The starting design is a 70-residue helical minibinder set against an acetyltransferase (GNAT) family protein from Collimonas. Every statement about binding here rests on computed assessments of predicted structures, with nothing measured.

Target sequence: MAEFNAGASTSDQTFCGVSVTSEIQVRIRNFDPIERDSVDAVVRGAWTELIDLMPQGDQLAARLGSLTEHADQSEIIVAELNSQIVGAVGYVGAHQPKPGFFQADWPMVRMLSVAPGYRGLGLGKQLLEECVARAKRDDAPVLALHTTSVMKAAQRLYVECGFEKIKELPLLFGVPCALYTKTL

Starting design: SRRRRQRRRRRERARSPLARRILETLDREFEAGYLDDADDDEVAAVADAGDDAALEELLFRLQARVMAWQ

Computed backbone of the complex, before any changes:
């Protein structure tokens, strides 16, 4: 009965009717290594949006790595909709290797990606909230990330989810960058 | 620090405007924590060789590495 899902069984028709079907169809879970190519394709698709804003984008694309190449040093989380991988994110735990501008005891969010055809469905928020949940699981004081201002939808999502910019970072390829944290 | 002073001297010794501009960019990236001591050793070697094209390629590679972490 704590499934209570009993409560879900109709205690509030309006609440259930609005969101239930889409949320039921979406699974947020750990990636399975057999899915490596699908995950990396979603991430590459999201990078295309950033790359297209840069003068040397095709040279940059040739040098970007993949989310799954760090699978032994992070938790890779996927959004599955109708048996298709449509979103992904990396959660890099405290004391895992990360760039030096992150404090070692800060977990970080890496490569939050949603396939372009599946945006506007709240998938980015669900993936980000799973990272927050894992940071709380790990008793972290802070969850951190860095991002560029050209990723405007992601930036709005981070602020909406309680992240705050704490530091301007040097330009990368002429694009402003910043470090964000969420206090937990 | 000793490395910060060495980087400043390296920039001041640059003899081309392109090399100086690249080294100024890299100095900001070191101060931000984008780059580590191994990167600093590589920058020093490339800058000492005086090959501006190699220095420009190194900047591109290091920035791409940092971009990939977002």
């Amino acid at each position: 009965m704590a499934e209570f899902n009993a409560g879900a069984s109709t205690s509030d028709q309006t609440f259930c009717g609005v969101s239930v079907t889409s949320e039921i169809q979406v699974r947020i879970r750990n990636f399975d290594p057999i899915e490596r190519d699908s995950v990396d394709a979603v991430v590459r698709g999201a990078w295309t949006e950033l790359i297209d804003l840069m003068p040397q984008g095709d040279q940059l694309a040739a040098r970007l790595g993949s989310l799954t190449e760090h699978a032994d040093q992070s938790e890779i989380i996927v959004a599955e909709l109708n048996s298709q991988i449509v979103g992904a994110v990396g959660y890099v735990g405290a004391h895992q290797p990360k760039p030096g501008f992150f404090q070692a005891d800060w977990p970080m969010v890496r490569m939050l990606s949603v396939a372009p055809g599946y945006r506007g469905l709240g998938l980015g928020k669900q993936l980000l909230e799973e990272c927050v949940a894992r940071a709380k699981r790990d008793d972290a004081p802070v969850l951190a990330l860095h991002t560029t201002s050209v990723m405007k939808a992601a930036q709005r999502l981070y602020v909406e989810c309680g992240f705050e910019k704490i530091k301007e970072l040097p330009l990368l390829f002429g694009v402003p960058c910043a470090l964000y944290t969420k206090t937990l | 620090s000793r490395r910060r002073r060495q980087r400043r001297r390296r920039r001041e010794r640059a003899r081309s405007p392109l090399a100086r501009r690249i080294l100024e960019t890299l100095d900001r990236e070191f101060e931000a924590g984008y780059l580590d001591d191994a990167d600093d050793d590589e920058v020093a070697a490339v800058a000492d060789a005086g090959d501006d094209a190699a220095l420009e390629e190194l900047l591109f590679r290091l920035q791409a590495r940092v971009m990939a972490w977002q």

The binder sits on the target mainly through its fourth helix and C-terminus. Binder E57 forms a salt bridge with target R63, while binder F60, Q63, V66 and M67 gather around target L172 and F173, with M67 also reaching target W47, L50 and M54. Binder A68, W69 and Q70 meet the target's strands. In a second patch, binder A32, G33 and Y34 lie along the target loops that carry F101 and P170.

## Mutant 1: F60L+M67L

F60L+M67L gives a predicted loss against the starting design, which remains the parent sequence. At binder position 60, leucine keeps target Q59 and R63 but gives up Q56, L60 and F173. At position 67, it trades target L172 and F173 for L64. Binder Q63 also loses its hydrogen bond to the target F173 backbone. Poorer coverage of that loop may be the cause, though this mutant cannot separate the two mutations.

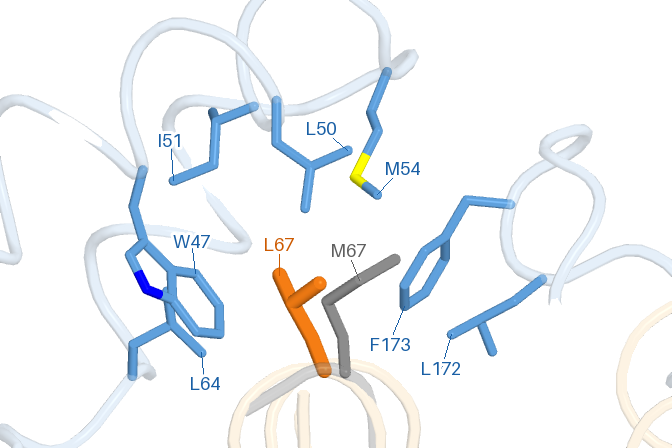
M67L, with the old side chain in gray, the new one in orange, and target residues including W47, L50, M54, L172 and F173 in blue. Only one of the repeated predictions is pictured each time, with dashes for its possible hydrogen bonds; only those that persist from model to model count as bonds in the text.

## Mutant 2: E29Y

E29Y brings a large predicted gain and joins the parent sequence. The glutamate, in the binder's second helix, only grazes target P170 and L171. Tyrosine rests against target P170 and L172 and hydrogen-bonds to the backbone of L171. An aromatic ring with a polar tip probably suits this nonpolar loop and its available backbone better than a charge does. The gain comes even though binder Q63 loses its hydrogen bond to target F173.

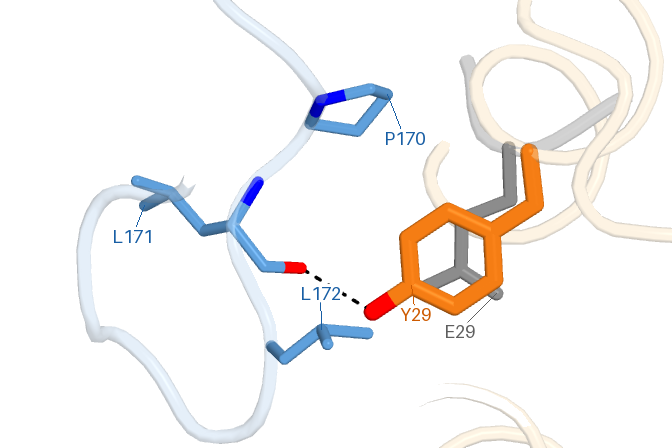
E29Y beside target P170, L171 and L172.

## Mutant 3: R28E

The predicted effect of R28E is neutral, so the parent sequence stands. Arginine and glutamate at this second-helix position both merely brush target P170, which may be why reversing the charge matters so little.

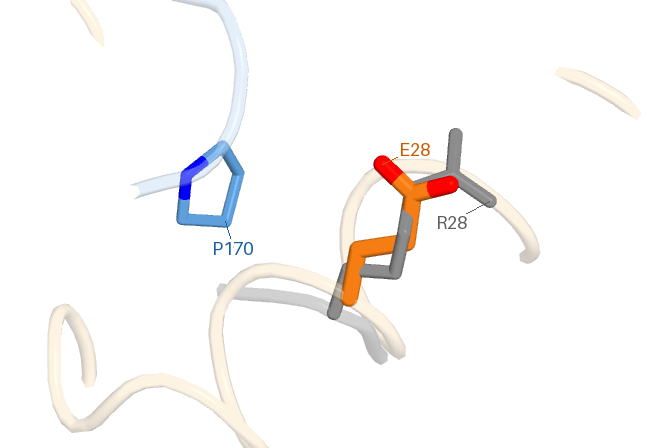
R28E with target P170.

## Mutant 4: R9E

R9E leaves predicted binding essentially unchanged and is not kept. The position lies in the binder's first helix, where neither side chain makes a consistent contact with the target.

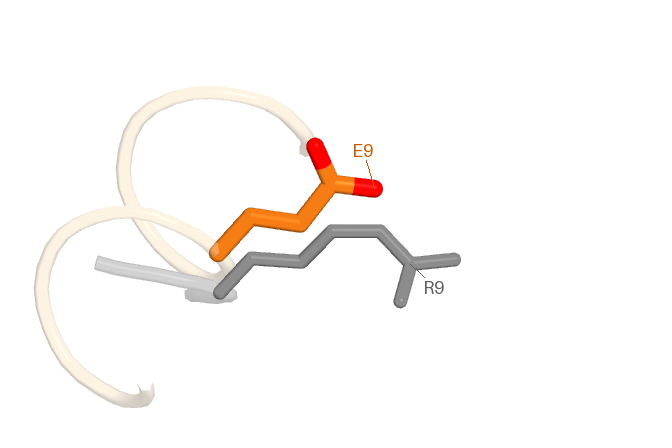
R9E, with no target residue near enough to draw.

## Mutant 5: Y34I

For Y34I the predicted effect is negative, and tyrosine stays. From its binder loop, Y34 touches target F101, L169, P170 and L172 and hydrogen-bonds to the P170 backbone. Isoleucine retains only the packing with F101 and P170, and binder Y29 loses target L172 as well. The shorter side chain has no hydroxyl for the bond and seems unable to span the patch.

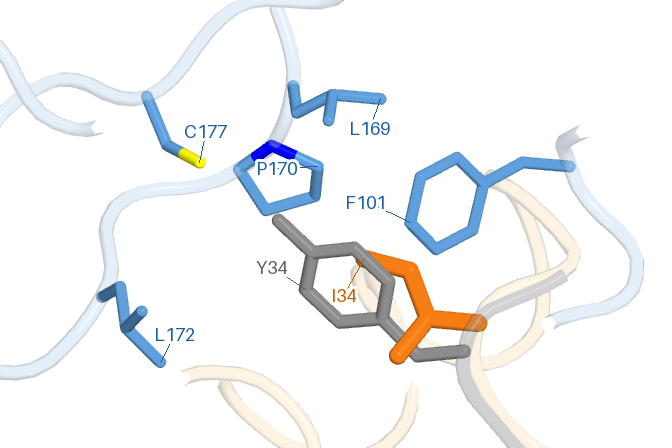
Y34I among target F101, L169, P170, L172 and C177.

## Mutant 6: R9E+R28E

Combined as R9E+R28E, these mutations yield neither a predicted gain nor a loss, and the pair is dropped. As in the single mutants, binder position 9 stays clear of the interface and position 28 only skims target P170.

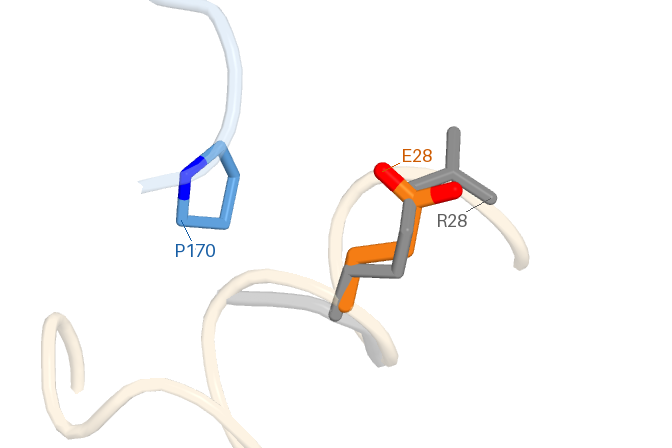
R28E from the double mutant, next to target P170.

## Mutant 7: A49E

A49E makes no appreciable predicted difference and is set aside. Neither alanine nor glutamate engages the target steadily from this spot in the binder's third helix, so the added charge has no evident partner there.

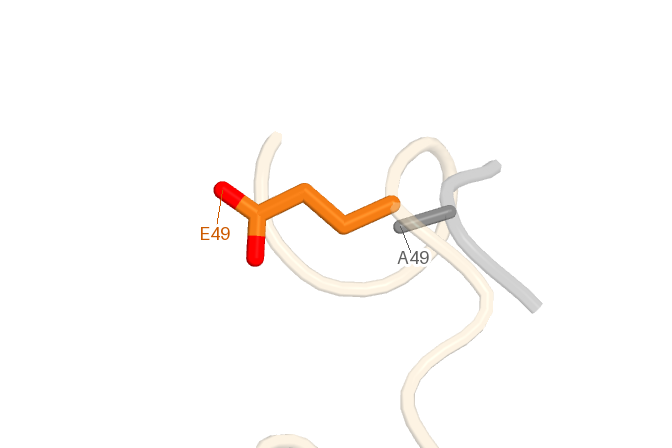
A49E, with no target residue within drawing range.

## Mutant 8: R28E+L59F

R28E+L59F produces a predicted gain, and both mutations join E29Y in the parent sequence. Binder position 28 still hardly meets target P170, and position 59, in the fourth helix, has no lasting target contact before or after.

The changes appear elsewhere. Binder Q63 regains its hydrogen bond to the target F173 backbone, binder A64 settles against F173, and binder Q70 hydrogen-bonds to target H146. Meanwhile binder F60 loses target Q56 and L60, and binder V66 loses a backbone hydrogen bond to target H146. Since R28E alone is neutral on the same parent sequence, the gain appears to need L59F. It may shift how the helix sits, but its own contacts offer no explanation.

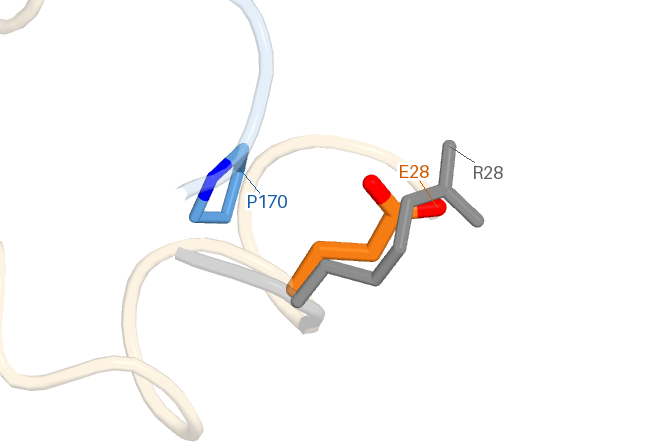
R28E, here made together with L59F, near target P170.

## Mutant 9: Q63V

A large predicted loss follows from Q63V, which is discarded. The binder's fourth-helix glutamine lies against target L172 and F173 and hydrogen-bonds to the F173 backbone. Valine touches target L60 and F173, but its side chain cannot make that bond. The links from binder A64 to target F173 and from binder Q70 to target H146 also disappear. Added nonpolar contact from binder F59 and F60 apparently fails to compensate.

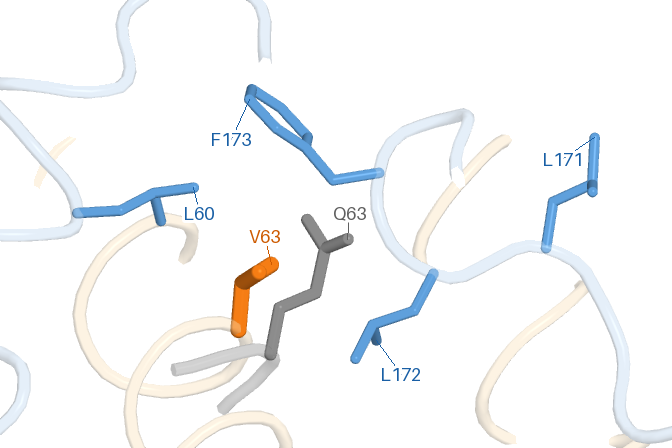
Q63V with target L60, L171, L172 and F173.

## Mutant 10: Y29K+F60Y

The predicted effect of Y29K+F60Y is strongly negative, and neither mutation is kept. In the parent sequence, binder Y29 covers target P170, L171 and L172, and binder F60 meets target Q59, R63 and F173. The mutant cannot be placed reliably on the target, so its contacts are unknown. Losing Y29 is a plausible cause given mutant 2, but F60Y may contribute.

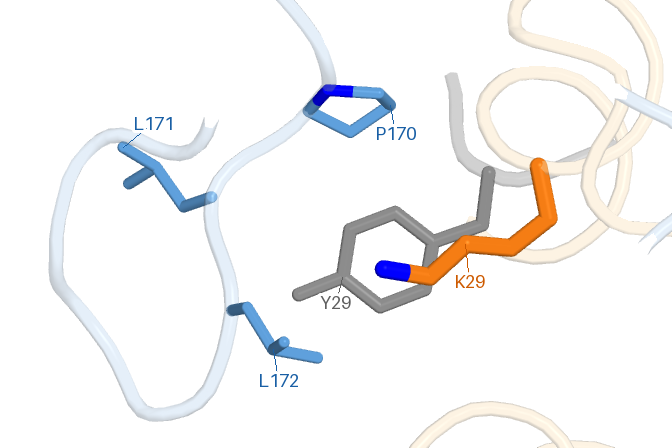
Y29K alongside target P170, L171 and L172.

## Mutant 11: E28D

With E28D, predicted binding holds level, and the parent sequence keeps glutamate. Aspartate, like arginine and glutamate before it, makes only glancing contact with target P170, consistent with a tolerant position at the rim of the interface.

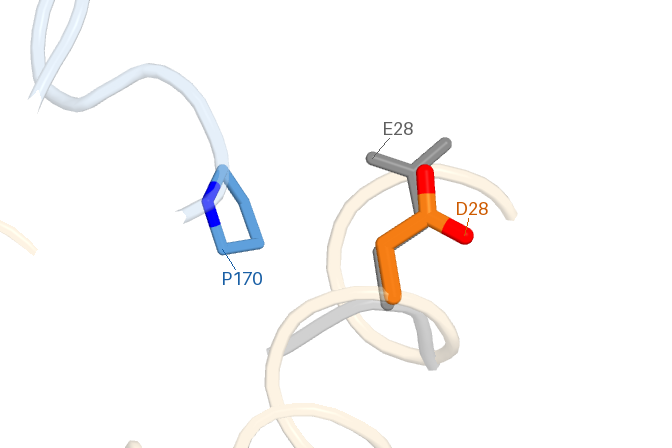
E28D near target P170.

## Mutant 12: Q63I

Q63I results in a large predicted loss and is not carried forward. Isoleucine contacts target L60 and L172 but loses both the packing and the hydrogen bond with F173. Binder Y34, A64 and Q70 each lose a contact, while binder A32, F59 and F60 each gain one. Valine and isoleucine both lack the amide, which suggests that the hydrogen bond matters, although their beta branching may also suit the helix poorly.

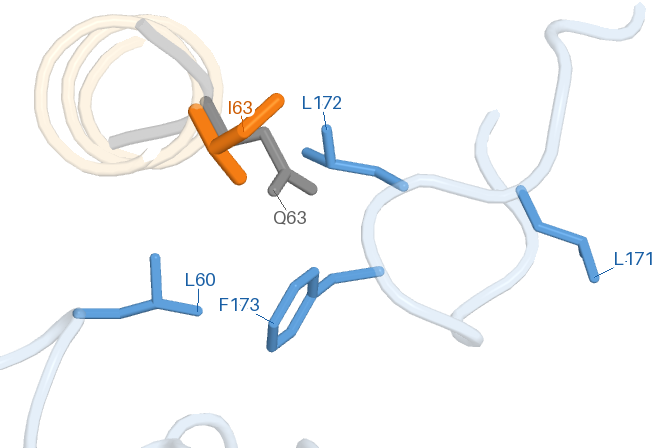
Q63I amid target L60, L171, L172 and F173.

## Mutant 13: R61D

R61D has a negligible predicted effect, leaving the parent sequence as it is. The binder's fourth-helix arginine scarcely reaches target R63, whereas aspartate forms a salt bridge with it. The contacts do not explain why this brings no benefit, though salt bridges exposed to water often contribute little.

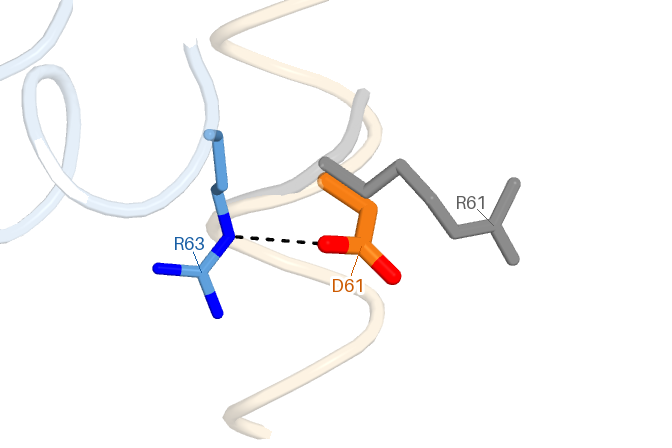
R61D with target R63.

## Mutant 14: F60L+A68G

Predicted binding stays about the same with F60L+A68G, and the pair is not adopted. Leucine preserves the contacts of binder F60 with target Q59, R63 and F173. Glycine maintains the hydrogen bond to target R110, which uses the binder's backbone, although binder V66 loses target F101. This tolerance hints that M67L drives the loss in mutant 1, but the parent sequences differ and neither mutation is tested alone.

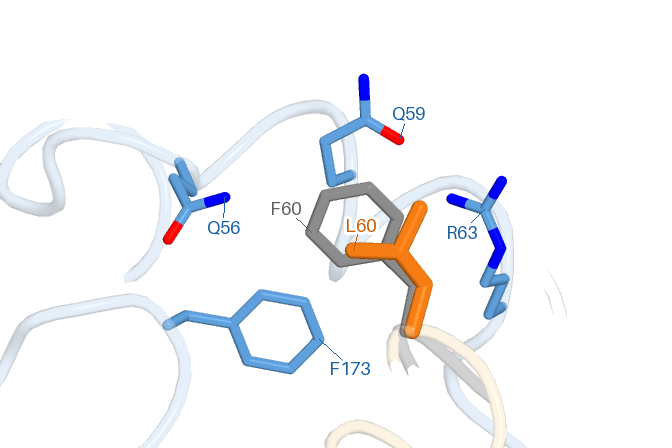
F60L beside target Q56, Q59, R63 and F173.

## Mutant 15: Y34L

Y34L comes out as a predicted loss, so tyrosine is retained. Leucine reaches target F101, L169 and P170 but, like isoleucine, misses L172 and the hydrogen bond to the P170 backbone. Binder Q70 also loses its bond to target H146. New contacts from binder A32 to target K167 and from binder M67 to target C177 seem insufficient to replace the ring and hydroxyl.

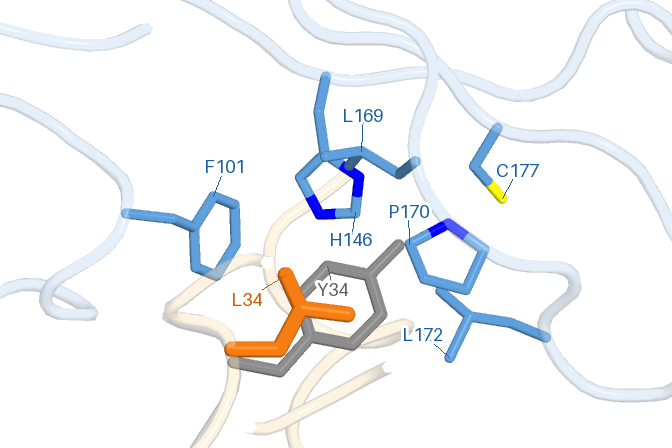
Y34L among target F101, H146, L169, P170, L172 and C177.

## The resulting design

The best design overall is R28E+E29Y+L59F, with a large predicted gain over the start and a confidently modelled interface.

Final sequence: SRRRRQRRRRRERARSPLARRILETLDEYFEAGYLDDADDDEVAAVADAGDDAALEELFFRLQARVMAWQ

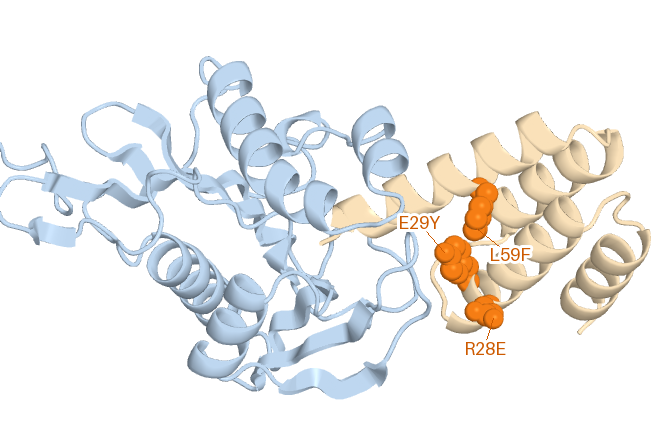
The whole final complex, with the target in pale blue, the binder in pale orange, and the side chains changed by R28E+E29Y+L59F as orange spheres.

## What this target wants from a binder

The predictions favor side chains that cover the target's nonpolar L169–F173 loop while hydrogen-bonding to its backbone: tyrosine at binder positions 29 and 34, and glutamine at 63. Nonpolar residues support these, with binder M67 against target W47 and M54, and phenylalanine or possibly leucine at binder position 60. Binder F59 appears to help indirectly. Binder A68, W69 and Q70 hold the target's strands, though the last two are untested.

Charge changes at binder positions 9, 28, 49 and 61 do little on their own. The predictions argue against aliphatic replacements at binder positions 34 and 63, against glutamate at 29, and against the pairs F60L+M67L and Y29K+F60Y.